# Editing a nanobody against an Immunity protein 43 domain

The surface this nanobody covers is a patch of strands and loops, mixing acidic, polar and nonpolar side chains, on an Immunity protein 43 domain-containing protein from Bacteroidota. Every structure here is predicted, and every binding outcome is inferred from those structures, not measured.

Target: MIFYNLDSADKRGAIEIQTEIPFKTGMHIPSDSNMITNNLFEVSKGKIFYDTIMFSDSFEHFAISKKLKELLEVNNICGWTCFPIIIKNHDVEYFVFQPTFIAGEILNLNKVNNYEENLKFDLNTWNGAGIFSLKNTTLILCTEFVKDLITKNKITNITFEEIKIE

Starting nanobody: DVQLVESGGGLVQAGGSLGLSCAASGTISRLSTMGWYRQAPGKQREMVATSSRHFPPNYADSAKGRFTISRDNAKNTVYLQMNSLKPEDTAVYYCNYIKLWTDDPNADYWGQGTQVTVSS

Numbering runs sequentially along each chain, not by an antibody scheme. Each trial edits the parent sequence, the best binder so far.

## Trial 1: R30F, L31Q, H54Q

Problem: In the binder's CDR1, Arg30 forms a salt bridge with target Asp7, and Leu31 rests against target Asn5, Glu161 and Ile163. His54, in CDR2, hydrogen-bonds to target Thr138. What follows from replacing all three?

Solution: Predicted binding is sharply reduced, and no reliable complex emerges. No single edit can be blamed.

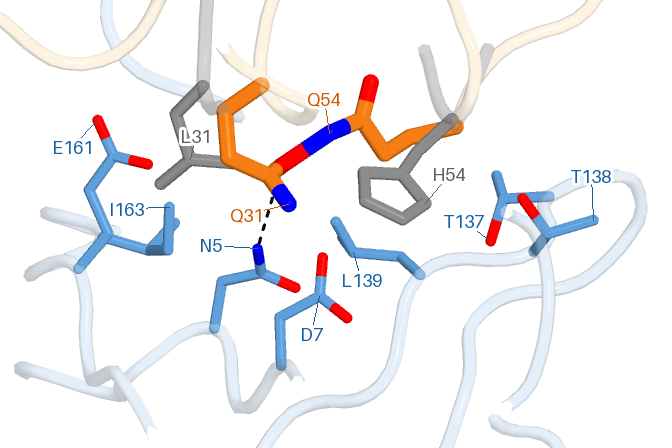
H54Q and L31Q near target Asn5, Thr138 and Ile163, with old side chains gray, new ones orange and target residues blue. Throughout, dashed lines are the polar contacts of just the one model drawn; some don't hold up in repeat predictions, and the text doesn't count them.

## Trial 2: N58Y

Problem: Binder Asn58, in CDR2, hydrogen-bonds to target Asn110. How does an aromatic ring compare?

Solution: Predicted binding is improved, and this becomes the parent sequence. Tyr58 lies against Asn110 without the hydrogen bond, which does little to explain the gain.

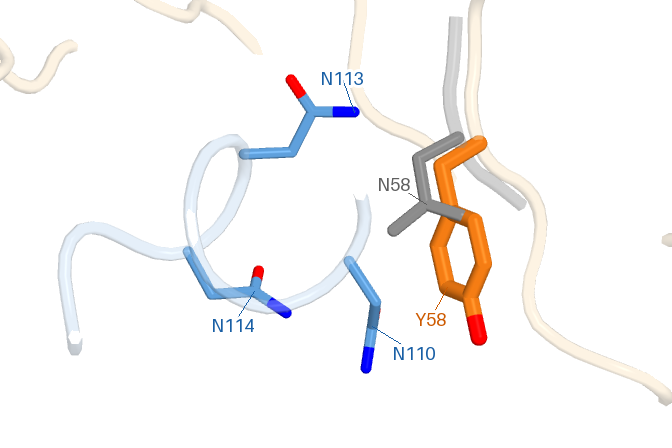
N58Y beside target Asn110, Asn113 and Asn114.

## Trial 3: L31H

Problem: Binder Leu31 covers target Asn5, Glu161 and Ile163 on the strands. What does histidine do there?

Solution: It reduces predicted binding. His31 only grazes target Asp7, and binder Ser29 loses its hydrogen bond to Glu161. A polar ring probably suits nonpolar Ile163 less well than leucine.

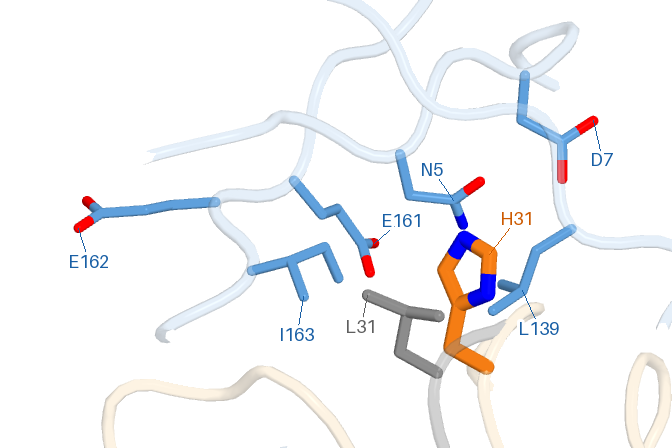
L31H near target Asp7, Glu161 and Ile163.

## Trial 4: T33I, H54Y, T102S

Problem: Binder Thr33 (CDR1) brushes target Asn113, His54 meets target Thr138 and Leu139, and Thr102 (CDR3) has no lasting partner. How does this trio fare?

Solution: Predicted binding is greatly improved, giving a new parent sequence. Ile33 finds nonpolar company in target Val112, while Ser102 skims target Asn118. Tyr54 keeps the backbone bond with Thr138 and adds hydrogen bonds to target Asn5 and Asp7. Its longer reach plausibly helps, though the credit cannot be divided.

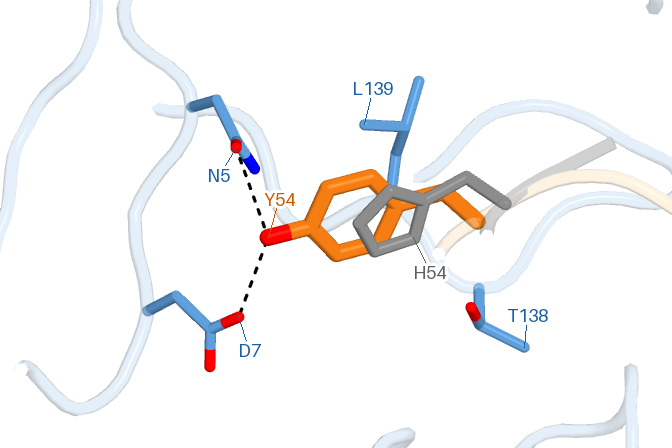
H54Y among target Asn5, Asp7, Thr138 and Leu139.

## Trial 5: R53L

Problem: Binder Arg53, in CDR2, now forms a salt bridge with target Asp7. What happens without its charge?

Solution: Predicted binding is essentially unchanged, so the parent sequence stays. Leu53 settles against target Phe59 and Glu60. That contact may offset the loss, especially as binder Arg30 still pairs with Asp7.

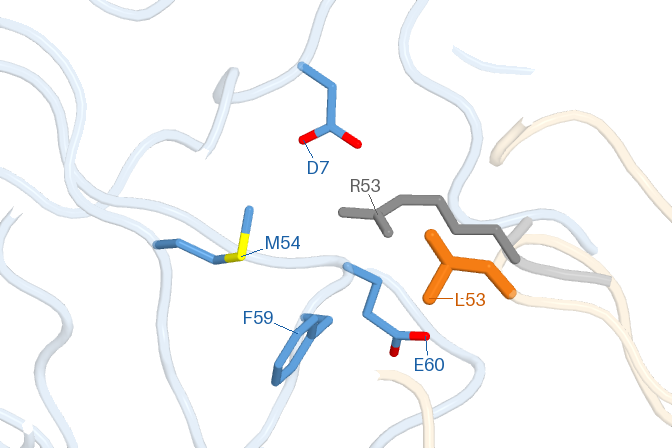
R53L near target Asp7, Phe59 and Glu60.

## Trial 6: R30I, W101L

Problem: Besides Asp7, binder Arg30 bonds to the backbone of target Ser8 and Ala9. Trp101, in CDR3, lies against target Leu119 and Ile163. How do aliphatic replacements compare?

Solution: Predicted binding is heavily reduced, with no dependable placement. The lost charge, the lost ring or both could be responsible.

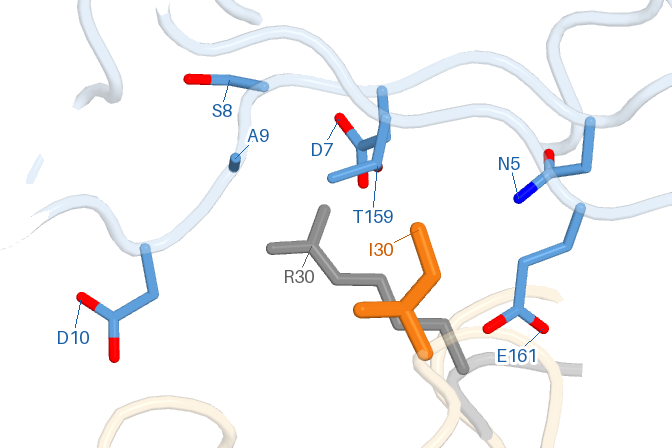
R30I near target Asp7, Ser8 and Ala9.

## Trial 7: Y54R, I98A

Problem: Binder Tyr54 spans target Asn5, Asp7, Thr138 and Leu139, while Ile98, in CDR3, touches target Tyr115. What comes of charging one and shortening the other?

Solution: The result is greatly reduced predicted binding and an uncertain complex. This pair alone cannot tell us which edit matters.

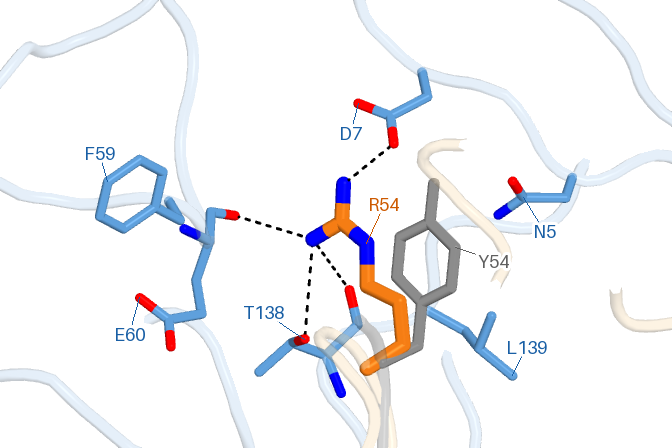
Y54R near target Asn5, Asp7 and Thr138.

## Trial 8: L31R, W101R

Problem: Binder Leu31 and Trp101 both touch target Ile163, with acidic Glu161 nearby. How do two arginines fare?

Solution: Predicted binding is strongly reduced. The binder shifts, Arg31 makes only glancing contacts, Arg101 finds no stable partner, and Arg30 leaves target Asp7. Charge probably substitutes poorly for nonpolar packing here.

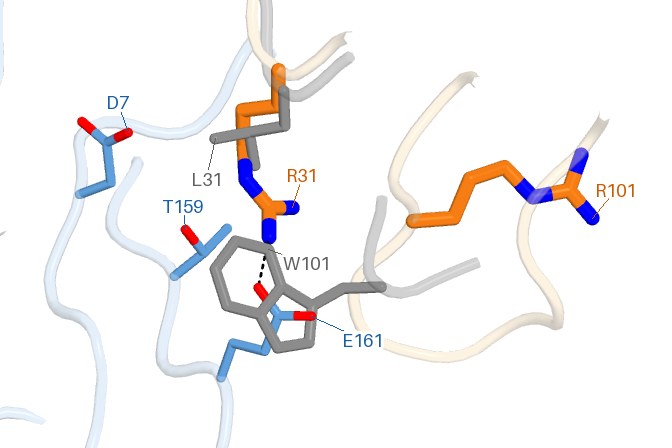
W101R and L31R near target Asp7, Thr159 and Glu161, with the parent binder superimposed.

## Trial 9: Y54R

Problem: Binder Tyr54 hydrogen-bonds to acidic target Asp7. What does arginine do as the sole edit?

Solution: Predicted binding is again sharply reduced, without a trustworthy complex, so this edit suffices without I98A. A flexible cation probably cannot reproduce the ring's fit against target Thr138 and Leu139.

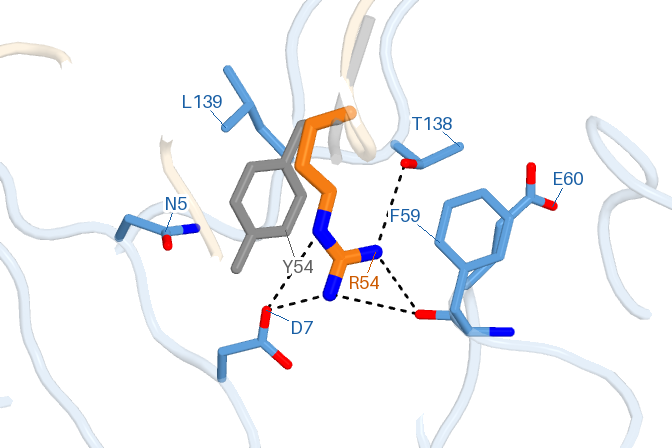
Y54R beside target Asp7, Thr138 and Leu139.

## Trial 10: R30S, L31F, Y54W

Problem: Binder Arg30, Leu31 and Tyr54 gather around target Asn5 and Asp7. What if the first shrinks and the others grow?

Solution: Predicted binding is severely reduced, and the binder's position is unresolved. Crowding or lost bonds to Asp7 might contribute.

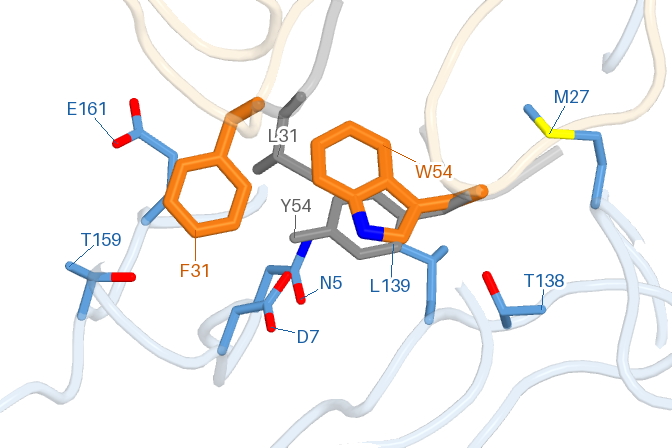
Y54W and L31F near target Asn5, Asp7 and Leu139.

## Trial 11: Y54W, F55L, I98M

Problem: Binder Tyr54 meets target Thr138, its neighbor Phe55 contacts target Ile106, Leu119, Thr137 and Leu139, and Ile98 touches target Tyr115. How do other hydrophobic shapes compare?

Solution: They greatly reduce predicted binding, leaving no credible complex. Hydrophobicity alone seems insufficient, though no edit is isolated.

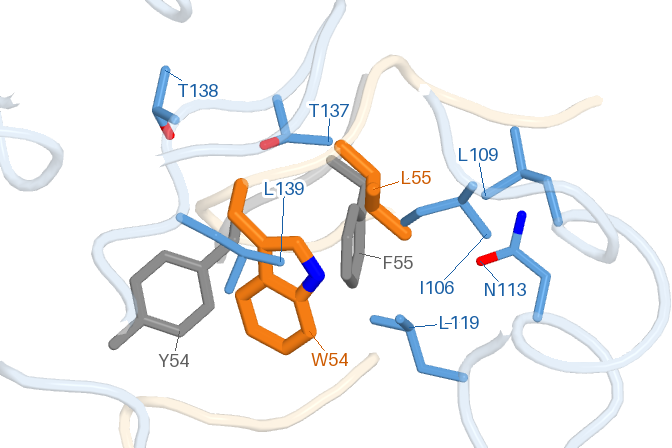
Y54W and F55L near target Ile106, Leu119 and Leu139.

## Trial 12: R30S

Problem: Binder Arg30 engages target Asp7 and the backbone of Ser8 and Ala9. What does serine alone do?

Solution: Predicted binding is reduced by a wide margin. Ser30 only brushes target Asn5, Asp7 and Glu161, and binder Tyr54 loses its packing against Asn5. Arginine's charge and reach both appear important, consistent with the combined edits at this position.

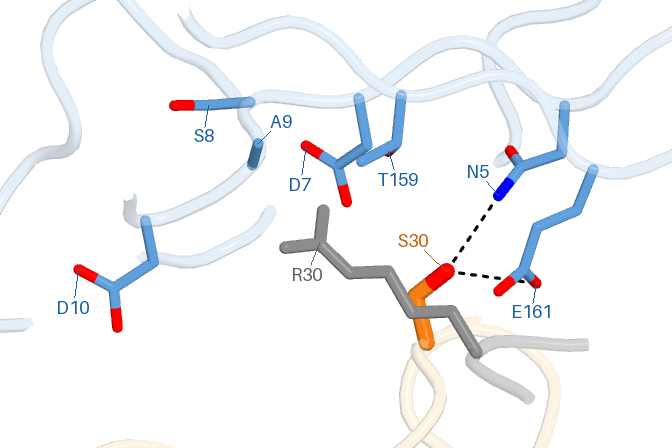
R30S near target Asp7, Ser8 and Glu161.

## Trial 13: F55Y, Y58S

Problem: Binder Phe55 sits in a largely nonpolar patch around target Ile106, and Tyr58 now just skims target Asn110. What follows from these two polar replacements?

Solution: Predicted binding is much reduced. Tyr55 stays in the patch and Ser58 hydrogen-bonds to target Asn110 and Asn113, but binder Leu31 and Tyr54 lose packing. The new bonds may come at the expense of fit elsewhere.

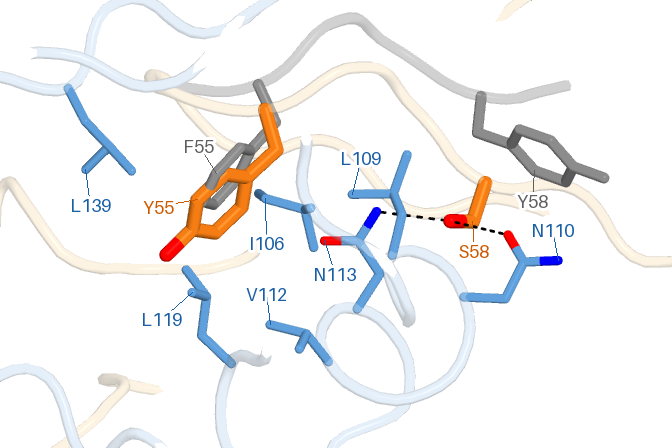
F55Y and Y58S near target Ile106, Asn110 and Asn113.

## Trial 14: Y54G, K99R

Problem: Binder Tyr54 holds target Thr138 through both ring and backbone, while Lys99, in CDR3, grazes target Glu161. What results from removing the ring and exchanging the cation?

Solution: Predicted binding is greatly reduced, and the binder docks differently. Gly54 still bonds to the backbone of Thr138, while Arg99 has no consistent partner. The missing ring may have helped set the orientation.

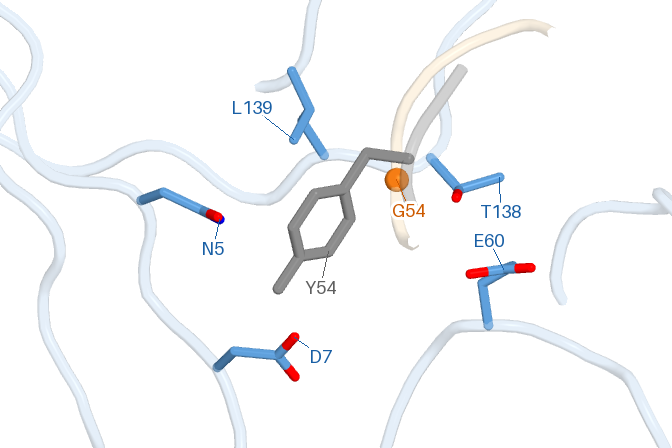
Y54G near target Glu60, Thr138 and Leu139.

## Trial 15: Y58N, S102T

Problem: Binder Tyr58 and Ser102 lightly touch target Asn110 and Asn118, respectively. What happens when both revert to their starting residues?

Solution: Predicted binding is improved, and this becomes the parent sequence. Asn58 has no lasting contact, and Thr102 skims target Tyr115 through Glu117. Binder Trp101, however, gains target Asn108, Leu109 and the backbone of Glu116, so the benefit may be indirect. The edit that helped in trial 2 is dispensable here.

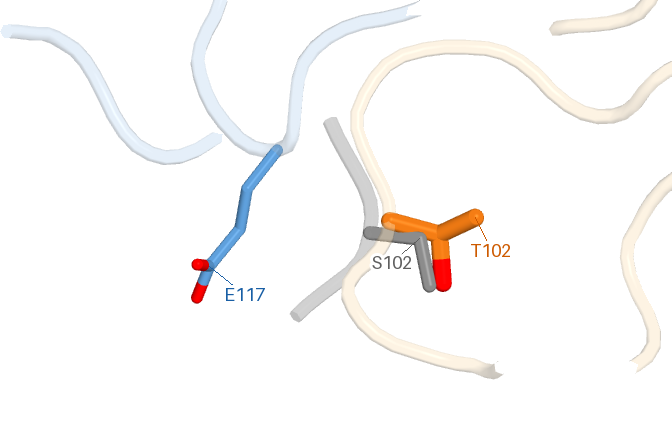
S102T beside target Glu117.

## Trial 16: F55R, L100G

Problem: Binder Phe55 contacts target Ile106, Leu109 and Thr137, while Leu100, in CDR3, grazes Leu109. How do arginine and glycine fare?

Solution: This pair reduces predicted binding. The binder reorients, with Arg55 reaching target Asp7, Met54 and Phe59, and Gly100 making only faint contacts. The new salt bridge apparently does not repay leaving the nonpolar patch.

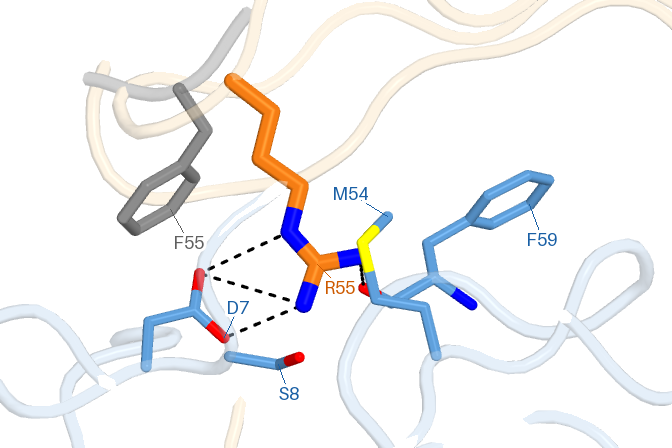
F55R near target Asp7, Met54 and Phe59, with the parent binder superimposed.

## The resulting design

The best design comes from trial 15. It differs from the start only by T33I and H54Y, yet its predicted binding is greatly improved and its interface is confidently modelled.

Final nanobody: DVQLVESGGGLVQAGGSLGLSCAASGTISRLSIMGWYRQAPGKQREMVATSSRYFPPNYADSAKGRFTISRDNAKNTVYLQMNSLKPEDTAVYYCNYIKLWTDDPNADYWGQGTQVTVSS

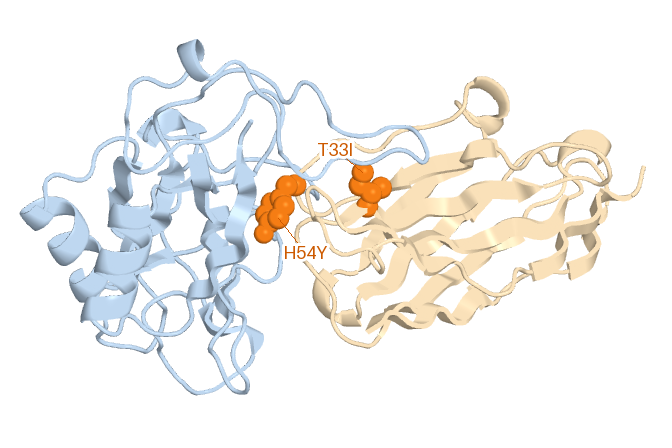
The final complex, with the target pale blue, the binder pale orange and side chains that differ from the start as orange spheres.

## What this target wants

The predictions favor a long, positive Arg30 facing target Asp7, an aliphatic Leu31 against target Ile163, and Tyr54 linking target Asn5 and Asp7 to Thr138 and Leu139. Single edits support all three binder positions. They also favor aromatic Phe55 and Trp101 against the nonpolar surface around target Ile106 and Leu109, though these are only tested in combinations. Ile33 accompanies the large gain but is never isolated, and position 53 tolerates leucine.

The predictions argue against shortening binder residue 30, putting polar side chains at 31, or trading the rings at 54, 55 and 101 for arginine simply because the target has acids nearby.